The target was the DUF5675 domain-containing protein.

Target sequence: MKLTLKTRANKETYTIGHLFVDGEYFCDTLEDTNRGLNDSMTTAEILKGKVKGRTAIPRGTYEVRLTMSPRFKRVMPLLMNVKGFEGVRIHSGNTPEDTEGCILVGLNKIKGQLVESRSTFDRLYRTMAAEVQRGKKVFIEIV

Starting minibinder sequence: QEFDFNLAAGVKTPDEFFALLQKNGFDISKKDFDRLAKKYLKDPKEEPSFAEMVRFLEILYAFVQKQKQ

This is the structural model for those sequences.
Amino acid sequence: MKLTLKTRANKETYTIGHLFVDGEYFCDTLEDTNRGLNDSMTTAEILKGKVKGRTAIPRGTYEVRLTMSPRFKRVMPLLMNVKGFEGVRIHSGNTPEDTEGCILVGLNKIKGQLVESRSTFDRLYRTMAAEVQRGKKVFIEIV
Amino acid sequence: QEFDFNLAAGVKTPDEFFALLQKNGFDISKKDFDRLAKKYLKDPKEEPSFAEMVRFLEILYAFVQKQKQ
Repeated sequence: MKLTLKTRANKETYTIGHLFVDGEYFCDTLEDTNRGLNDSMTTAEILKGKVKGRTAIPRGTYEVRLTMSPRFKRVMPLLMNVKGFEGVRIHSGNTPEDTEGCILVGLNKIKGQLVESRSTFDRLYRTMAAEVQRGKKVFIEIV
Repeated sequence: QEFDFNLAAGVKTPDEFFALLQKNGFDISKKDFDRLAKKYLKDPKEEPSFAEMVRFLEILYAFVQKQKQ
């Protein structure tokens, strides 16, 4: 399975994207400020460009694994090997303050916010879980 | 204990799941595992569904966290 997050709007305090599952539009995304980070940069370069808790992760391709999250008390998607960031998950949330480097999913019907985030995440989670159940890998490409 | 549930995709029995959990550092005794398996799995001797294993892991995690408090 390949998730593609296409960045659509870079704002001062948040970033809006569109998420595609195997080439088909699935939902909208919300991230922290896009500060021009990408995975061709070294970890040192990324940390220099990072504002803690307010920075979108580097653009690039990451494996997504389902791991037990102590924070959410649930099995949740985790992006693997994100340079300069730890614990980066895809989850539900409505505002930029909910992100802290994570990727929120929902419908961007309100400026700078997502609606229907819980139901959108549950739909996405079921799709990813089915792929993992078949022993397949999940990747996210962020452009 | 952020157990990687992707590792459980090939699990055929609860005993295999327990072995996988121990191999990956999940701190639960066999006695507690078996007791919770009898309570929360449809059949503690047969192949659990993927959804059952996910929910059961979440129950096991909650149990282990309570013992640390």

All structures and binding effects here came from model predictions, so experiments might tell a different story.

The first mutant combined E2W and E58W, and its predicted binding was far weaker than that of the starting design. The binder's Glu2, in the N-terminal loop, had rested against target Pro70 and formed a salt bridge with Arg89. Glu58, in the binder's fourth helix, had touched target Met68 and Arg74 and hydrogen-bonded to the Val75 backbone. The tryptophans may have been too bulky, but the mutant could not be placed reliably, and neither swap could be blamed alone.

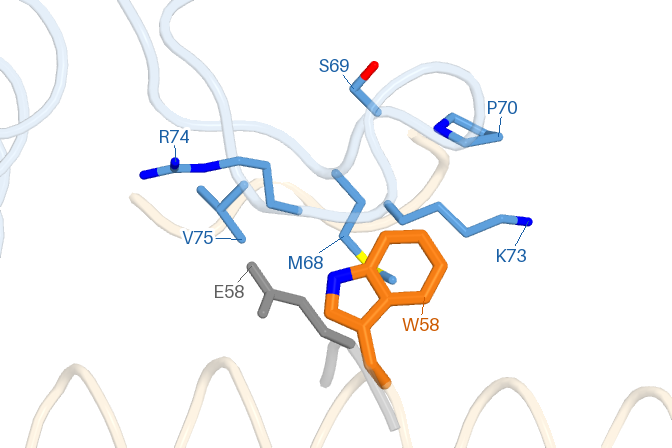
E58W beside target Met68, Arg74 and Val75, with the old side chain in gray, the new one in orange and target residues in blue. Only one of the repeated predictions is pictured each time, with dashes for its possible hydrogen bonds; the discussion ignores those that don't recur across predictions.

Pairing F3Y with A9L was predicted to impair binding. The binder's loop residue Phe3 had made a backbone hydrogen bond with target Met68, while Ala9, in its first helix, only grazed target Val132, Gln133 and Gly135. Both swaps added bulk, but with no dependable structure the cause stayed unclear.

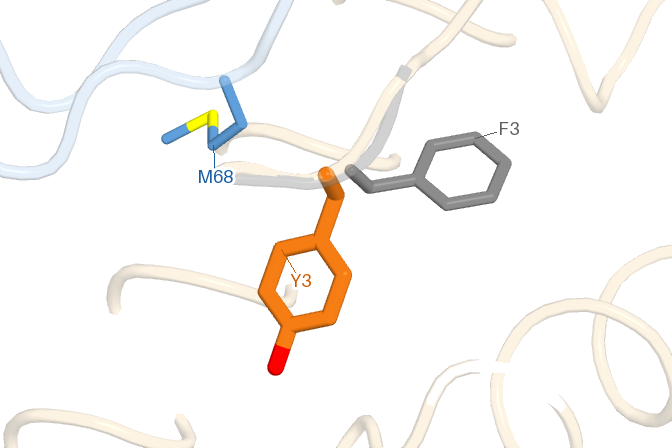
F3Y next to target Met68.

With F50Y, predicted binding was reduced. Phe50, in the binder's fourth helix, had lain against Ala129, Val132 and Gln133 on a target helix. Tyrosine adds only a hydroxyl, which is costly to bury without a hydrogen-bond partner. That may have been the trouble on this largely nonpolar patch, although the new ring's position was uncertain.

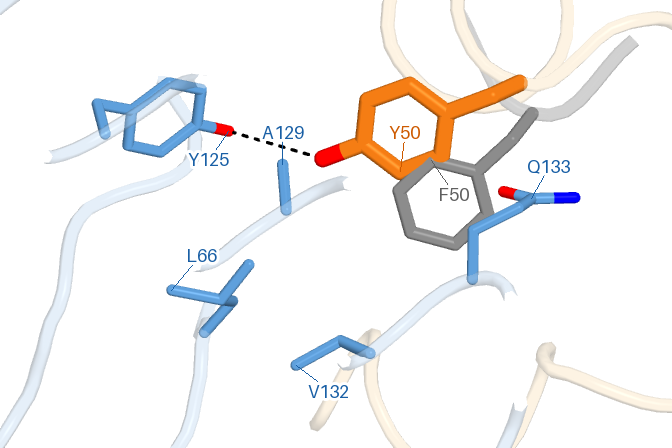
F50Y among target Leu66, Tyr125, Ala129, Val132 and Gln133.

The A9F mutant was expected to be a weaker binder. The small alanine had just brushed target Val132, Gln133 and Gly135, and replacing it with a ring left no trustworthy binding arrangement. Perhaps this edge of the interface had little spare room, which would also fit the mutant containing A9L.

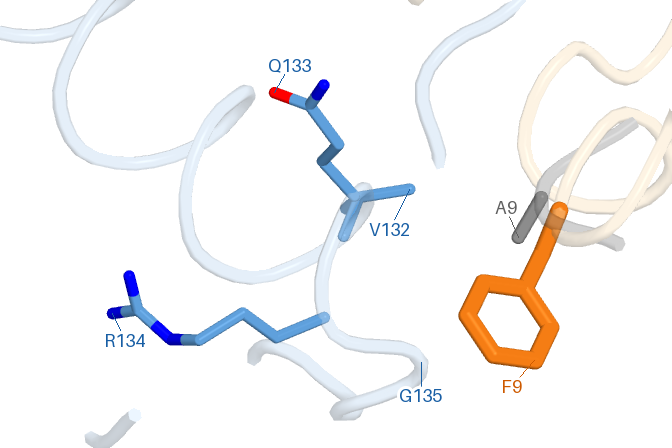
A9F near target Val132, Gln133, Arg134 and Gly135.

Swapping in proline with L57P greatly reduced predicted binding. The binder's Leu57 had made only glancing contact with target Met68 and Val75, and the mutant's placement was unresolved. Proline lacks the backbone NH that a helix relies on, so it probably distorted the fourth helix, which presented several interface residues.

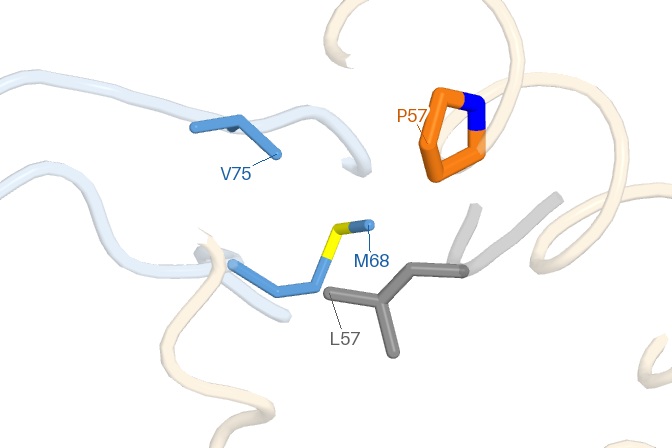
L57P alongside target Met68 and Val75.

Y61E left predicted binding about the same. Tyr61, further along the binder's fourth helix, had leaned on target Met68 and Pro70, whereas glutamate reached only Met68. The tyrosine's contact with the proline thus seemed dispensable. The starting design remained the best design so far.

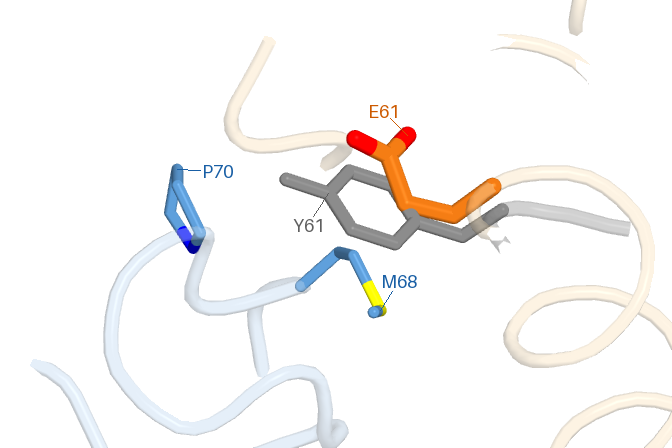
Y61E with target Met68 and Pro70.

Next came E2G, and predicted binding was far stronger. Glycine gave up the glutamate's contact with target Pro70 and its salt bridge with Arg89, but formed a backbone-to-backbone hydrogen bond with Met68. The binder's neighboring Gln1 now settled against target Leu78 and hydrogen-bonded to Arg89. Removing the glutamate may have let the loop lie more comfortably, a reminder that a salt bridge is not always a net gain. This became the best design so far, and E2G was carried forward.

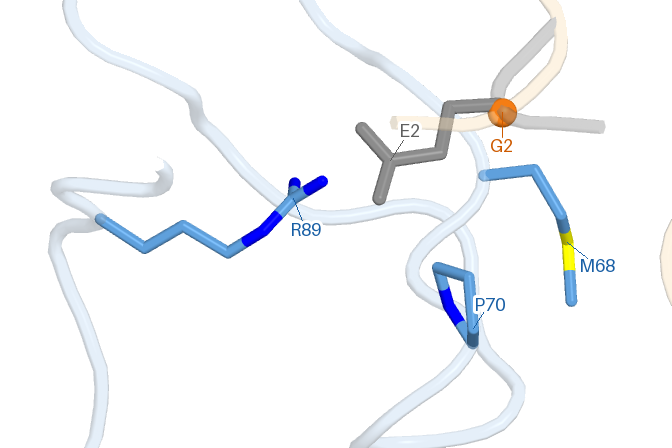
E2G beside target Met68, Pro70 and Arg89.

On that background, D4W was predicted to impair binding severely. The binder's loop residue Asp4 had sat against target Arg65 and Thr67, forming a salt bridge with the arginine. No reliable complex emerged with tryptophan. A small acid plausibly suited this positively charged spot much better than a large neutral ring did.

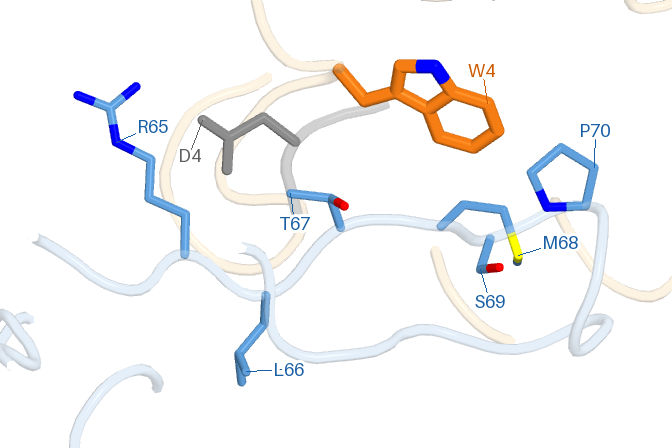
D4W along the target stretch from Arg65 to Pro70.

A mutant carrying F3L and N6W was expected to be a much weaker binder than the best design so far. Phe3 had bonded to target Met68 through its backbone, which leucine could in principle also do. Asn6, in the binder's first helix, had nestled against target Arg65 and Val132 and hydrogen-bonded to the Leu66 backbone. Losing that compact polar side chain was a plausible cause, but the swaps were not separated and their new contacts were uncertain.

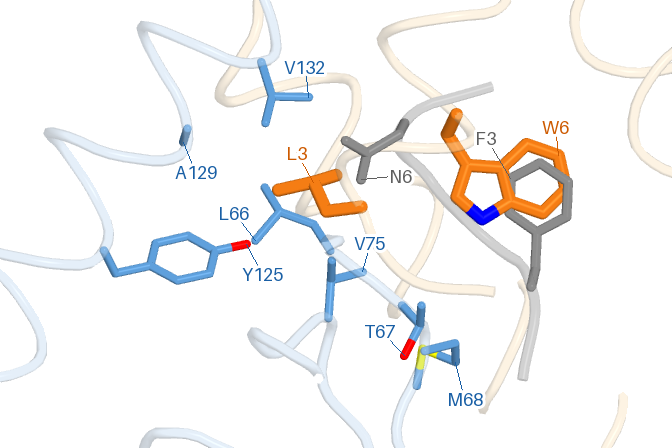
N6W and F3L laid onto the earlier design's pose, near target Leu66, Met68 and Val132.

G2M together with N6F gave far weaker predicted binding. The swaps put at risk the binder's hydrogen bonds from Gly2 to target Met68 and from Asn6 to target Leu66, and the mutant found no convincing fit. A phenylalanine side chain cannot reproduce asparagine's hydrogen bond, though the methionine may have contributed too.

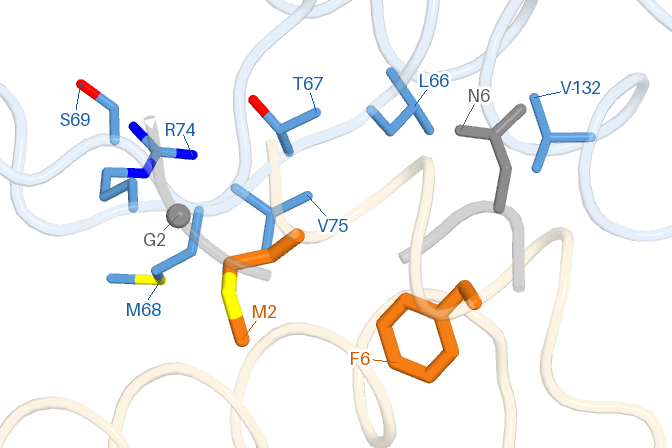
N6F and G2M overlaid on the earlier design's pose, with target Leu66, Met68 and Val132.

When N6E was combined with E58W, predicted binding was sharply reduced. The binder's Asn6 and Glu58 had both hydrogen-bonded to the target backbone, at Leu66 and Val75 respectively, and their replacements could not be located with confidence. Charged glutamate cannot donate a hydrogen bond as asparagine can, and tryptophan may have crowded position 58. Either could have been responsible.

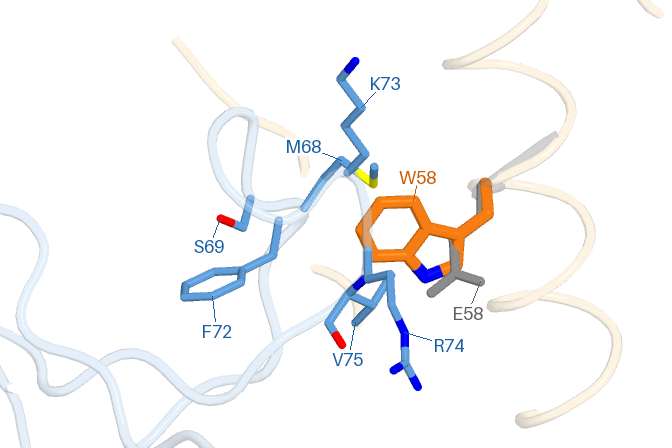
E58W superimposed on the earlier design's pose, beside target Met68, Arg74 and Val75.

The F5L swap improved predicted binding. Phe5, in the binder's first helix, had pressed against target Leu66 and shared a backbone hydrogen bond with it. Leucine kept both interactions and also reached Val75. Elsewhere, binder Phe50 gained contact with target Leu66, and binder Leu57 with target Met68, suggesting that replacing the rigid ring let the fourth helix sit more snugly. F5L joined E2G in the best design so far.

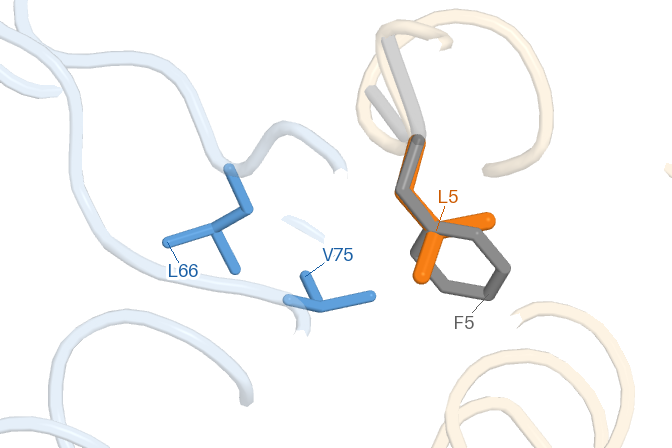
F5L with target Leu66 and Val75.

Predicted binding was much weaker with P48S. Neither proline nor serine at this binder loop position touched the target consistently. Yet binder Phe50 lost target Leu66, binder Leu57 lost target Met68, and binder Glu58 lost a salt bridge it had been making with target Arg74. The stiff proline probably helped position the fourth helix, which followed it in the chain.

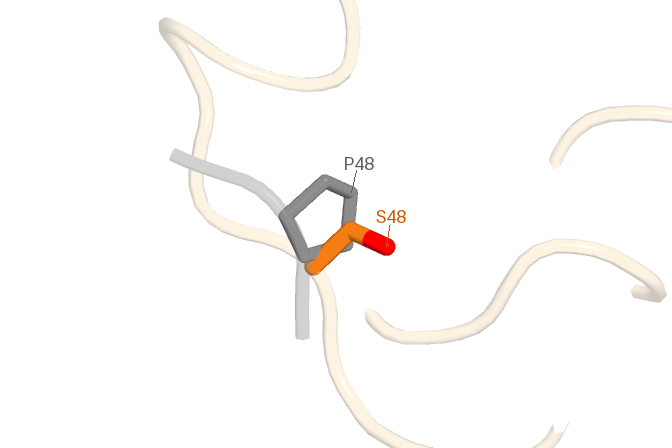
P48S in the binder, with no target residue close enough to be drawn.

The combination of V54Q and E58V left predicted binding essentially unchanged. In the binder's fourth helix, Gln54 kept valine's contact with target Val75 and added packing and a hydrogen bond with Tyr125. The binder's Val58 still touched target Met68 but lost the glutamate's interactions with Arg74 and Val75. A gain at one position may have offset a loss at the other, or both may have mattered little. Neither swap was kept.

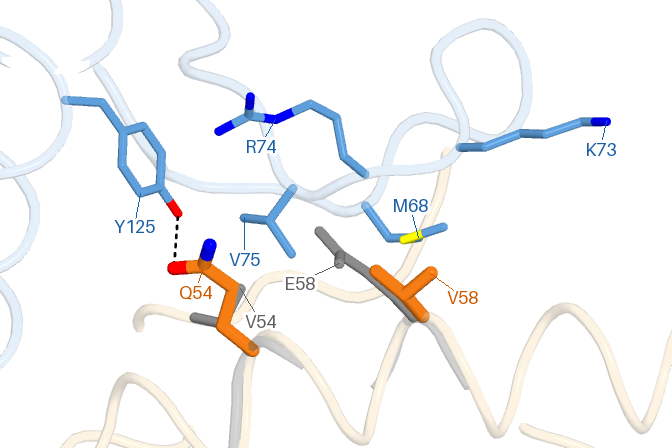
E58V and V54Q among target Met68, Arg74, Val75 and Tyr125.

With L5M and Y61W, the mutant was expected to be a stronger binder. Its Met5 preserved leucine's contacts with target Leu66 and Val75, including the backbone hydrogen bond to Leu66. Its Trp61 covered target Met68 and Pro70, as tyrosine had, and extended to Lys73. The broader ring offered one explanation and methionine's flexibility another, so neither swap earned sole credit. Both entered the best design so far.

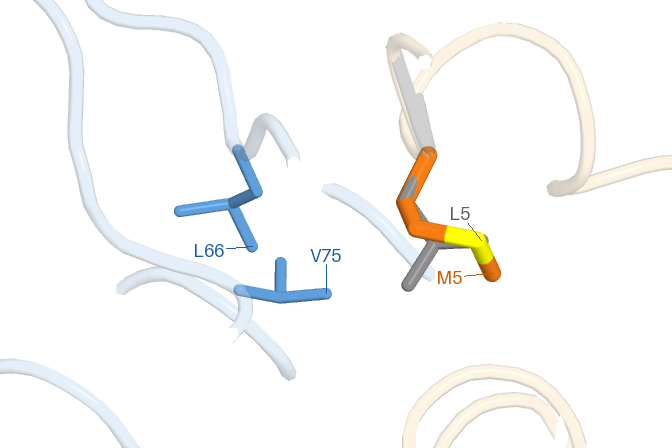
L5M next to target Leu66 and Val75.

G2Q made little difference to predicted binding. Glutamine traded glycine's backbone hydrogen bond with target Met68 for packing against Met68 and Pro70, while binder Gln1 lost its hold on target Leu78 and Arg89. The loop apparently had comparable ways to sit, so the earlier gain from E2G may have owed more to removing glutamate than to glycine itself. The swap was not carried forward.

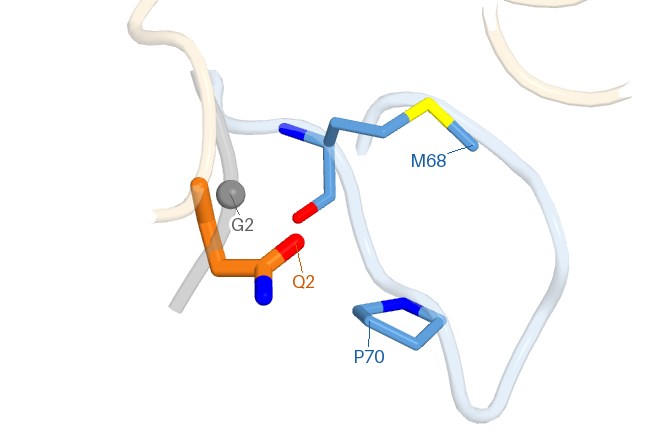
G2Q beside target Met68 and Pro70.

The best design overall carried E2G, F5M and Y61W relative to the start, and its predicted binding was far stronger.

Final sequence: QGFDMNLAAGVKTPDEFFALLQKNGFDISKKDFDRLAKKYLKDPKEEPSFAEMVRFLEILWAFVQKQKQ

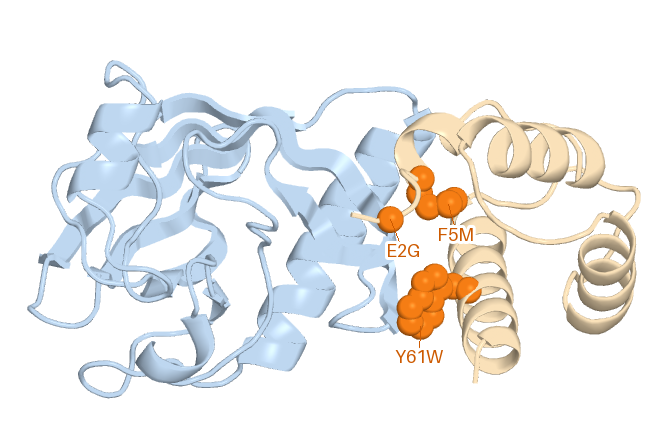
The whole final complex, with the target in pale blue, the binder in pale orange and side chains that differ from the start as orange spheres.

Against this target, the predictions favored a binder whose N-terminal residues ran along the Arg65 to Met68 strand, making backbone hydrogen bonds from positions 2, 3 and 5. On the binder, they preferred glycine or glutamine over glutamate at 2, a small acid at 4 facing target Arg65, and a nonaromatic hydrophobic residue at 5 against target Leu66 and Val75. Asparagine at 6 looked worth keeping for its bond to the target backbone, though it was only ever replaced alongside another swap.

In the binder's fourth helix, the predictions favored phenylalanine at 50 against the target helix, with Val54, Leu57 and Glu58 covering target Met68 and Val75. Glutamine at 54 paired with valine at 58 was also tolerated. Position 61 was more forgiving, and held tryptophan in the best combination. The changes to avoid, by these predictions, were large aromatics at 4 and 9, and probably at 6 and 58, along with tyrosine at 50, proline within the helix at 57, and loss of the loop proline at 48.